Scientist: Which surface of the target does this minibinder cover?

Colleague: The target is an HTH LytTR-type domain-containing protein from Paraphotobacterium marinum, and the binder lies across several strands and their connecting loops, a mix of aromatic, aliphatic and polar side chains. All structures and binding effects here are model predictions, so experiments might show something different.

Scientist: The target sequence is MEVTGDKSKSNKQNEKYFSVNALNQNIVVKENEIMRVESSGNYVHLHTTEHFFPMRQTLTTLLKELSGNFIQIKRGVVVNLKYVLDLNNNEMVLINEDRYTVSEKYIDELNLAWKNYA

The starting binder, our first template, is MTLSEFLYEMLQVYRAEGESGARRFLEENGKKYLKDSQIRKVMRTTRRVLKENGVDLDDEVEKAFLVYFVTKELNQ

The two are predicted to dock like this:
Amino acid sequence: MEVTGDKSKSNKQNEKYFSVNALNQNIVVKENEIMRVESSGNYVHLHTTEHFFPMRQTLTTLLKELSGNFIQIKRGVVVNLKYVLDLNNNEMVLINEDRYTVSEKYIDELNLAWKNYA
Amino acid sequence: MTLSEFLYEMLQVYRAEGESGARRFLEENGKKYLKDSQIRKVMRTTRRVLKENGVDLDDEVEKAFLVYFVTKELNQ
């Protein structure tokens, strides 16, 4: 069972996914395939390693639905620790070689989460 | 910038300047992403999907889906 639009699936089996619909298509984006989420206007963009999918939702609301592997690193940007290649000082590198400077507000929580994730 | 993000930008050009503008954009800016044969395939797929589905190029979600289809076709 899945919920379309801007909501995660409520399945008790811990497998969360998002259904994005357009052009008579339904694309299922599994939570564990999401590398990062970025806010963009009235949408968030769910980025996998190959694609991105807009969803009408706020980042704050979505973050409450995402698993503990997701953590905010700066205003408007949340990453999935599964896809972090390296975190050194306040610079994060993702497996696709994208780089982010982590905002001071988030760095302590991020460092703890990264240490525990390994 | 990923191929998907680049193709999304191509659709912004398509909206503003039509098919010829989009082709020119790909030819002038797409060398790191696409060979000439792939540019032709992108244009054919874009035209087909636009026509078959009536894609609204002002709609952010429909553009993202169009990019998704184009990328899938390139990998076939």

Each mutant is compared with the template, the best design so far. In the binder's first helix, Glu5 rests against target Phe52. What does Glu5Ser do?

Colleague: Predicted affinity falls, and the model cannot place the mutant reliably. Serine is short and neutral, so lost reach or lost charge could be responsible.

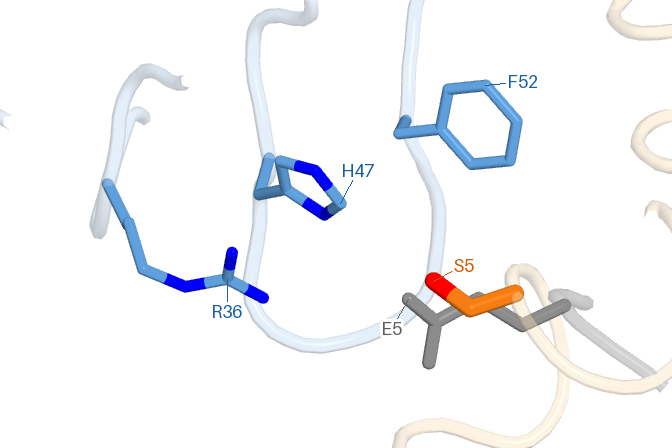
Glu5Ser near target Arg36, His47 and Phe52, with the old side chain gray, the new one orange and target residues blue. In every panel, a dashed line is a polar contact in that particular model; the discussion ignores those that don't recur across predictions.

Scientist: In the binder's fourth helix, Glu60 lies against target Tyr43 and Pro54. What about Glu60Arg?

Colleague: Predicted affinity falls sharply, with no dependable binding arrangement. Arginine is longer and oppositely charged, and this spot may not accommodate it.

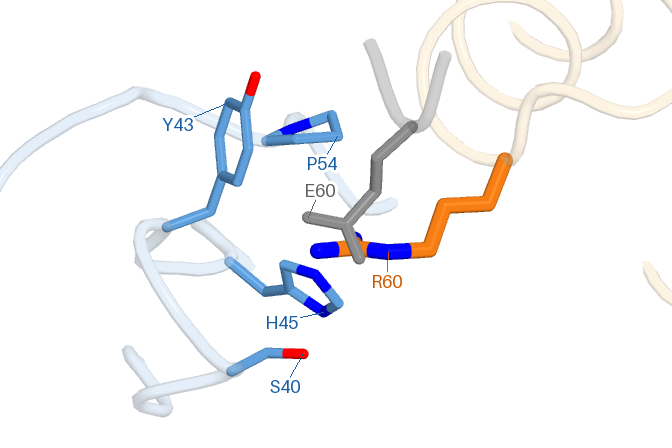
Glu60Arg with target Ser40, Tyr43, His45 and Pro54.

Scientist: Glu62, in the same helix, touches target Leu23. How does Glu62Ile fare?

Colleague: There is a large fall in predicted affinity, and the binder's position becomes uncertain. Isoleucine looks like a natural partner for leucine, but glutamate can touch it with its carbon stem while keeping a charged tip in water. That combination may matter.

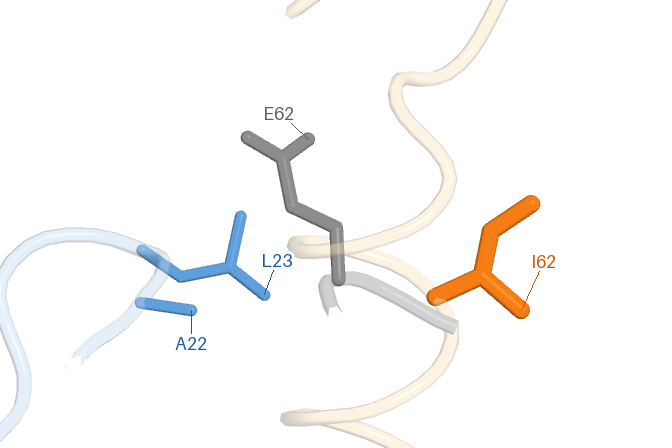
Glu62Ile, overlaid on the template's pose, near target Ala22 and Leu23.

Scientist: Back at binder Glu5, against target Phe52, what happens with Glu5Gln?

Colleague: Predicted affinity falls, again without a trustworthy placement. Glutamine keeps glutamate's length, which suggests that the negative charge is what both substitutions lack.

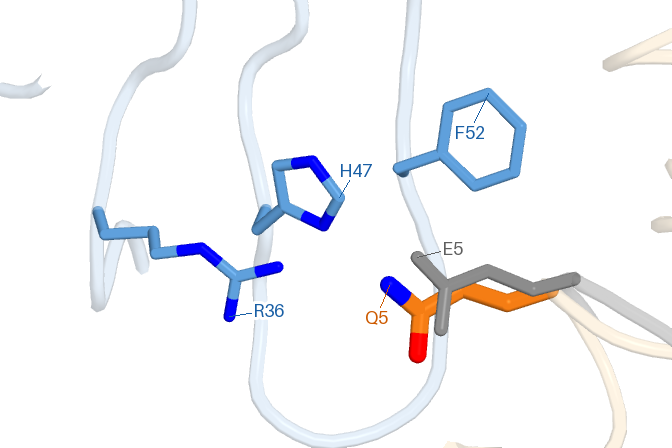
Glu5Gln beside target Arg36, His47 and Phe52.

Scientist: Phe65, in the fourth helix, spreads over target Val20, Asn21, Ala22, Leu23, Gln25 and Ile27. What does Phe65Val give?

Colleague: A rise in predicted affinity, so this becomes the template. Valine keeps Ala22, Leu23, Gln25 and Ile27 but gives up Val20 and Asn21. The ring may have been too bulky for the helix to sit comfortably, and touching more residues need not mean fitting better.

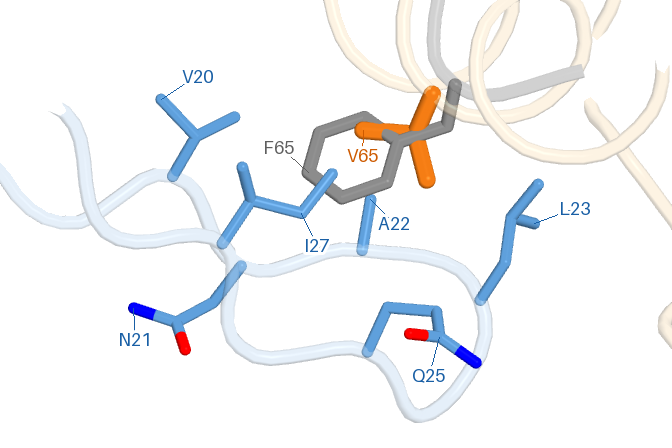
Phe65Val with target Val20, Asn21, Ala22, Leu23, Gln25 and Ile27.

Scientist: In this template, binder Glu60 hydrogen-bonds to target His45 as well as touching Tyr43 and Pro54. And Glu60Gln?

Colleague: Predicted affinity holds about level, and the template stays. Glutamine preserves those contacts, including the hydrogen bond. Shape and polarity seem to count for more here than charge.

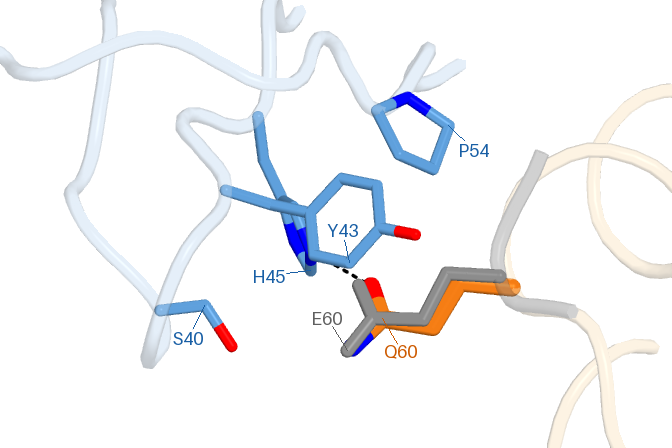
Glu60Gln near target Ser40, Tyr43, His45 and Pro54.

Scientist: What if that same glutamate, against target Tyr43 and Pro54 and bonded to His45, is changed by Glu60Phe?

Colleague: Predicted affinity falls steeply, and no binding mode is convincing. Phenylalanine is bulky and cannot make that side-chain hydrogen bond. Taken with arginine and glutamine, this points to a site suited to a polar residue of about glutamate's size.

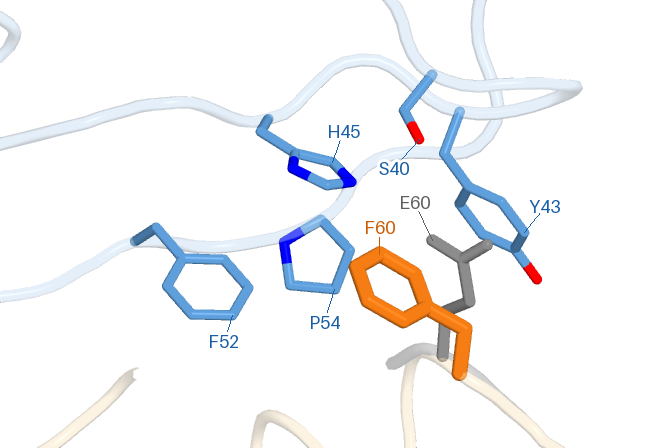
Glu60Phe among target Ser40, Tyr43, His45, Phe52 and Pro54.

Scientist: How about Glu62Leu, where the binder's glutamate meets target Leu23?

Colleague: This brings a large fall in predicted affinity and an unresolved placement. Leucine branches farther from the backbone than isoleucine and suits helices well, so their shared loss of a charged tip is a likelier cause than helix preference.

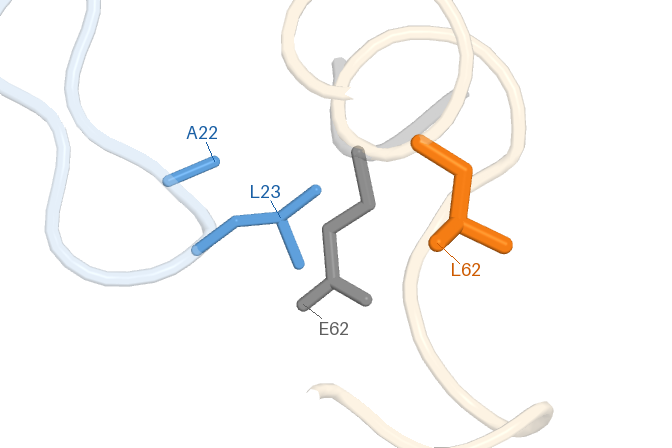
Glu62Leu, overlaid on the template's pose, beside target Ala22 and Leu23.

Scientist: Leu66, also in the fourth helix, only grazes target Leu23. What follows from Leu66Met?

Colleague: Predicted affinity falls a long way, and the model is unsure where the binder sits. So faint a contact does not explain that. Leucine might support the binder's own fold, but that is a guess.

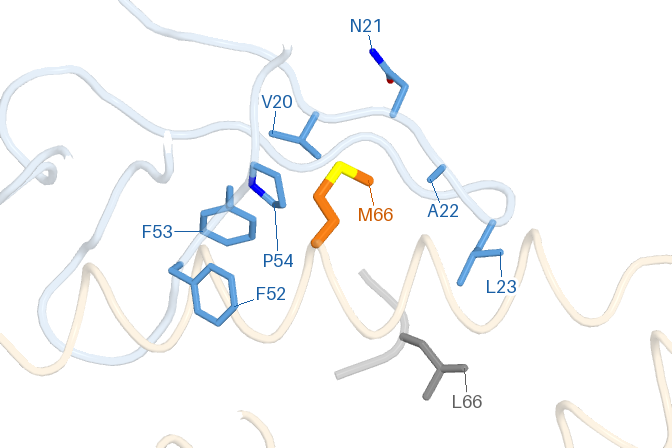
Leu66Met, overlaid on the template's pose, with target Val20, Asn21, Ala22, Leu23, Phe52, Phe53 and Pro54.

Scientist: In the first helix, Ser4 hydrogen-bonds to target His51 and the backbone of target Glu50. What does Ser4Glu do?

Colleague: It causes a steep fall in predicted affinity, leaving no reliable model of the complex. A small hydroxyl can bond at close range to a loop. Glutamate probably overshoots, cannot donate a hydrogen bond in its charged form, and may be repelled by Glu50.

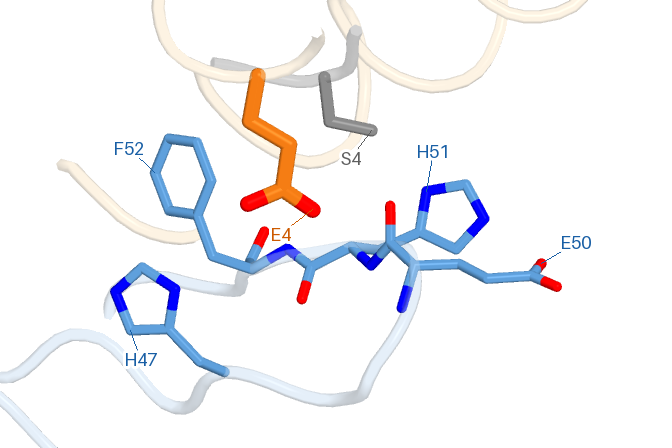
Ser4Glu, overlaid on the template's pose, near target His47, Glu50, His51 and Phe52.

Scientist: Binder Val65 sits among target Ala22, Leu23, Gln25 and Ile27. What is the result of Val65Lys?

Colleague: Predicted affinity falls heavily, and the docking is in doubt. Lysine would bring a long, charged side chain into a largely nonpolar patch, probably shedding water without finding a compensating partner.

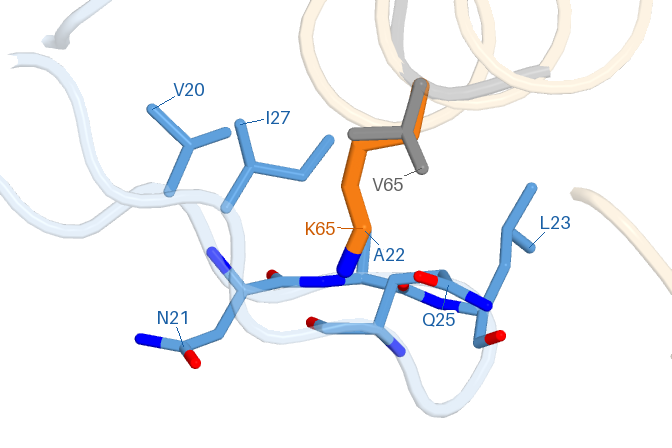
Val65Lys, overlaid on the template's pose, with target Val20, Asn21, Ala22, Leu23, Gln25 and Ile27.

Scientist: And Glu5Asn, at the binder glutamate that leans on target Phe52?

Colleague: Predicted affinity falls. The shorter asparagine only brushes Phe52. Lost reach may contribute, but serine, glutamine and asparagine all remove the negative charge, which remains the simplest shared explanation.

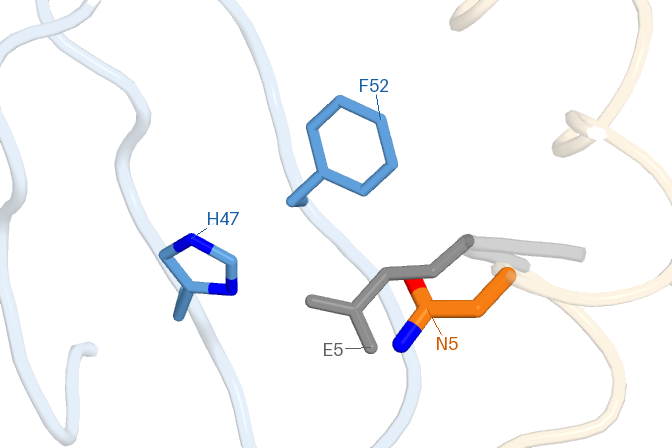
Glu5Asn beside target His47 and Phe52.

Scientist: Phe69, in the fourth helix, contacts target Gln25. How does Phe69Met compare?

Colleague: Predicted affinity rises sharply, and the template now carries Phe65Val+Phe69Met. Methionine keeps Gln25 and also reaches target Leu23. Its flexible, nonpolar chain can probably follow the contour of this loop better than a rigid ring.

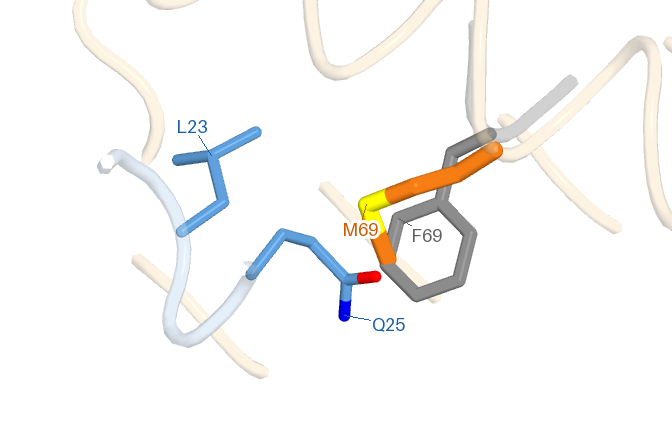
Phe69Met with target Leu23 and Gln25.

Scientist: Tyr8, in the first helix, lies against target Phe52. What about Tyr8Phe?

Colleague: Predicted affinity is essentially unchanged, so tyrosine stays. Phenylalanine meets Phe52 too, suggesting that the ring supplies the contact and the hydroxyl adds little.

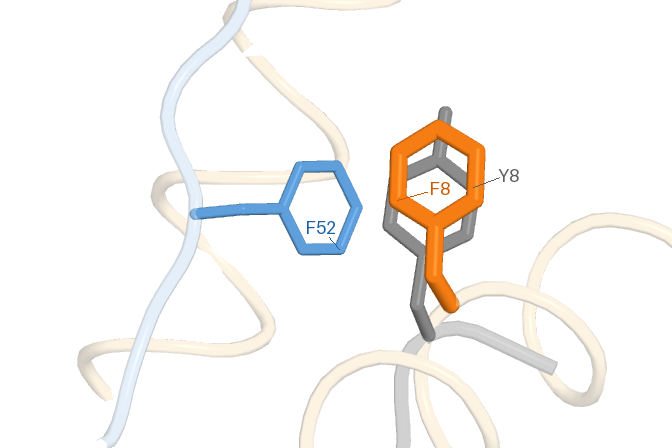
Tyr8Phe next to target Phe52.

Scientist: In the current template, binder Val61 touches target Pro54. What does Val61Ile change?

Colleague: Predicted affinity hardly moves, and the mutation is not kept. Isoleucine retains Pro54 and reaches target Tyr43. There seems to be room for the extra carbon, but little reward for it.

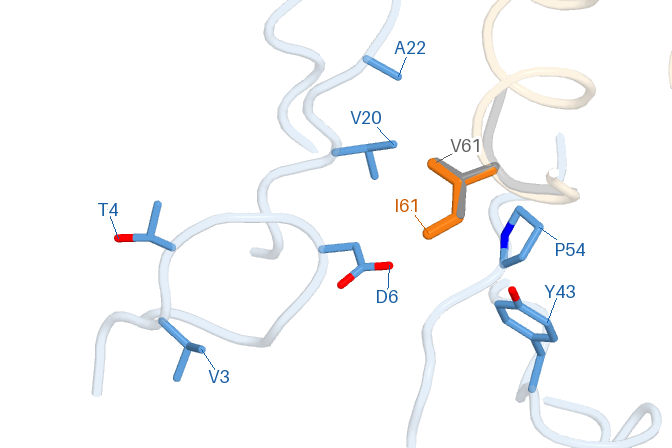
Val61Ile with target Val3, Thr4, Asp6, Val20, Ala22, Tyr43 and Pro54.

Scientist: Near the end of the fourth helix, Thr71 rests on target His51. How does Thr71Ile do?

Colleague: The fall in predicted affinity is large, and the binding geometry cannot be trusted. Isoleucine replaces the hydroxyl with a larger nonpolar group. Crowding or lost polarity could matter, though the threonine's contact does not tell us which.

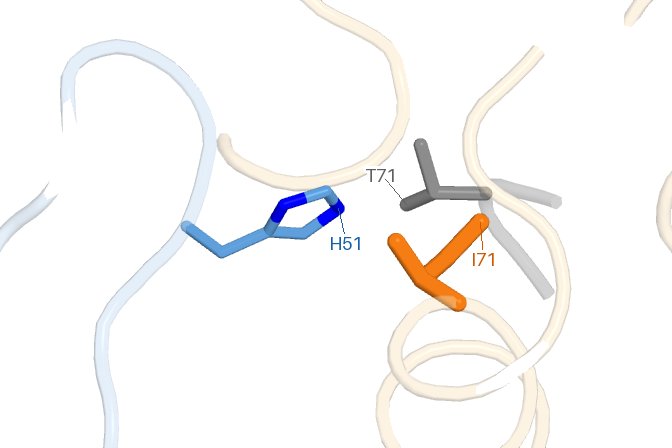
Thr71Ile, overlaid on the template's pose, beside target His51.

Scientist: Ala64, in that helix too, sits against target Pro54. What happens with Ala64Gly?

Colleague: Predicted affinity rises, and the mutation joins the template. Glycine only skims Pro54, but its neighbours adjust. Binder Glu60 gains a backbone hydrogen bond to target Tyr43, and binder Val61 trades Pro54 for target Tyr43 and Met55. Glycine usually destabilizes a helix, yet removing the methyl may let this one settle more favorably against the strands.

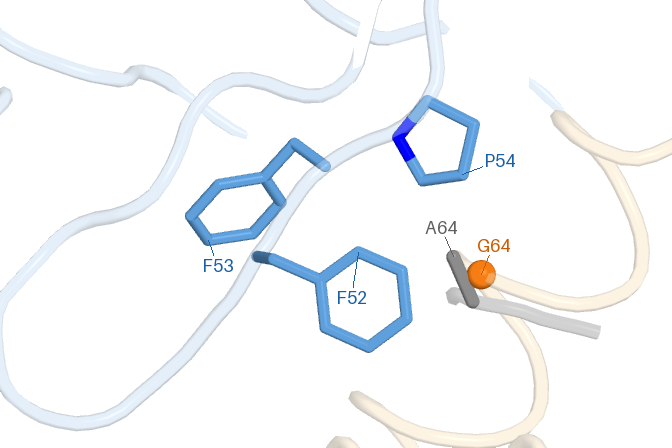
Ala64Gly near target Phe52, Phe53 and Pro54.

Scientist: In the binder's third helix, Asn53 touches target Leu23. What does Asn53Gln give?

Colleague: Much the same predicted affinity, so asparagine remains. Glutamine keeps Leu23 and adds a hydrogen bond to target Asn24. Such a bond may simply replace bonds to water, yielding little net gain.

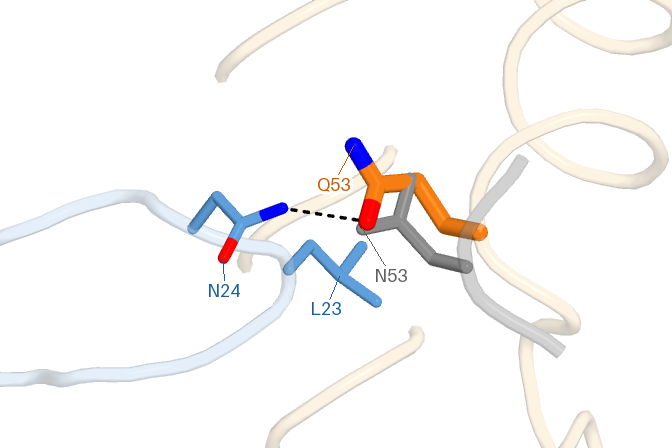
Asn53Gln with target Leu23 and Asn24.

Scientist: Binder Tyr8 still lies against target Phe52. How does Tyr8Phe behave now that the template has Gly64?

Colleague: Predicted affinity stays roughly where it is, and the template is unchanged. Phenylalanine now touches target Pro54 as well as Phe52, with no evident benefit. Either ring appears to serve.

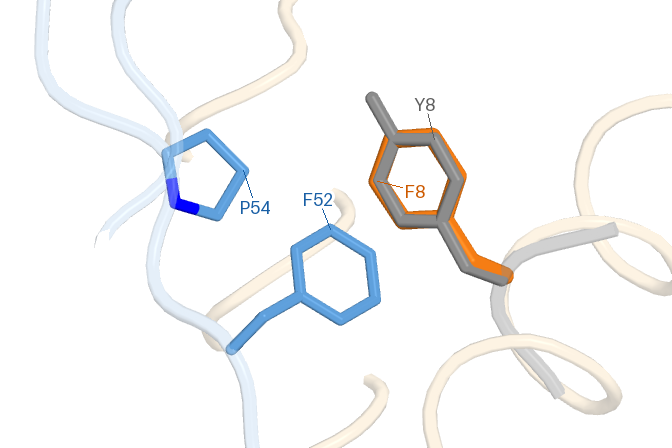
Tyr8Phe beside target Phe52 and Pro54.

Scientist: Which design comes out best overall?

Colleague: The one carrying Ala64Gly+Phe65Val+Phe69Met. Its predicted affinity is far above the starting binder's, and its interface is modelled with confidence.

Its sequence is MTLSEFLYEMLQVYRAEGESGARRFLEENGKKYLKDSQIRKVMRTTRRVLKENGVDLDDEVEKGVLVYMVTKELNQ

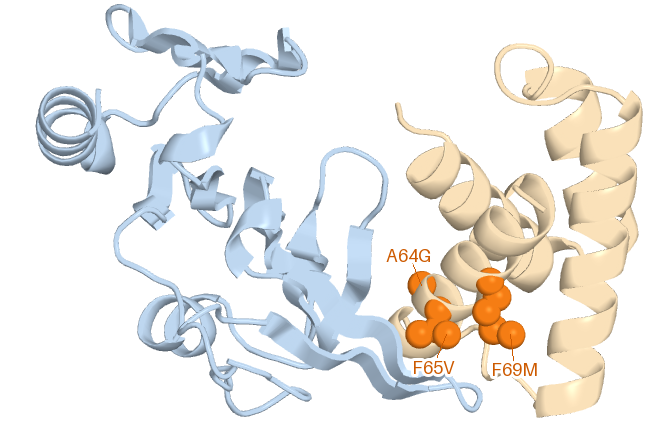
The whole final complex, with the target pale blue, the binder pale orange and side chains that differ from the start as orange spheres.

Scientist: So what does this target want from a binder?

Colleague: The predictions favor a closely fitted fourth helix with modest side chains. That means glycine at binder position 64 near target Pro54, a compact nonpolar valine at 65 against Ala22, Leu23, Gln25 and Ile27, and flexible methionine at 69 across Leu23 and Gln25. Valine or isoleucine serves at 61. Binder Tyr68 covers target Ile27, His51 and Phe53, and binder Val55 touches Leu23, though neither is tested by mutation.

Around these, the predictions favor specific polar residues. Binder Ser4 bonds to the target's Glu50 and His51 loop. Binder Glu5 forms a salt bridge with target Arg36 in the final model, consistent with the apparent need for its charge. Position 60 takes glutamate or glutamine to bond with target His45, while Glu62 and Thr71 are best left in place. Either tyrosine or phenylalanine at 8 suits target Phe52.

The predictions weigh against phenylalanine at 65 or 69, lysine at 65, arginine or phenylalanine at 60, glutamate at 4, neutral replacements at 5, and methionine at 66. They also discourage swapping the polar residues at 62 and 71 for branched nonpolar ones.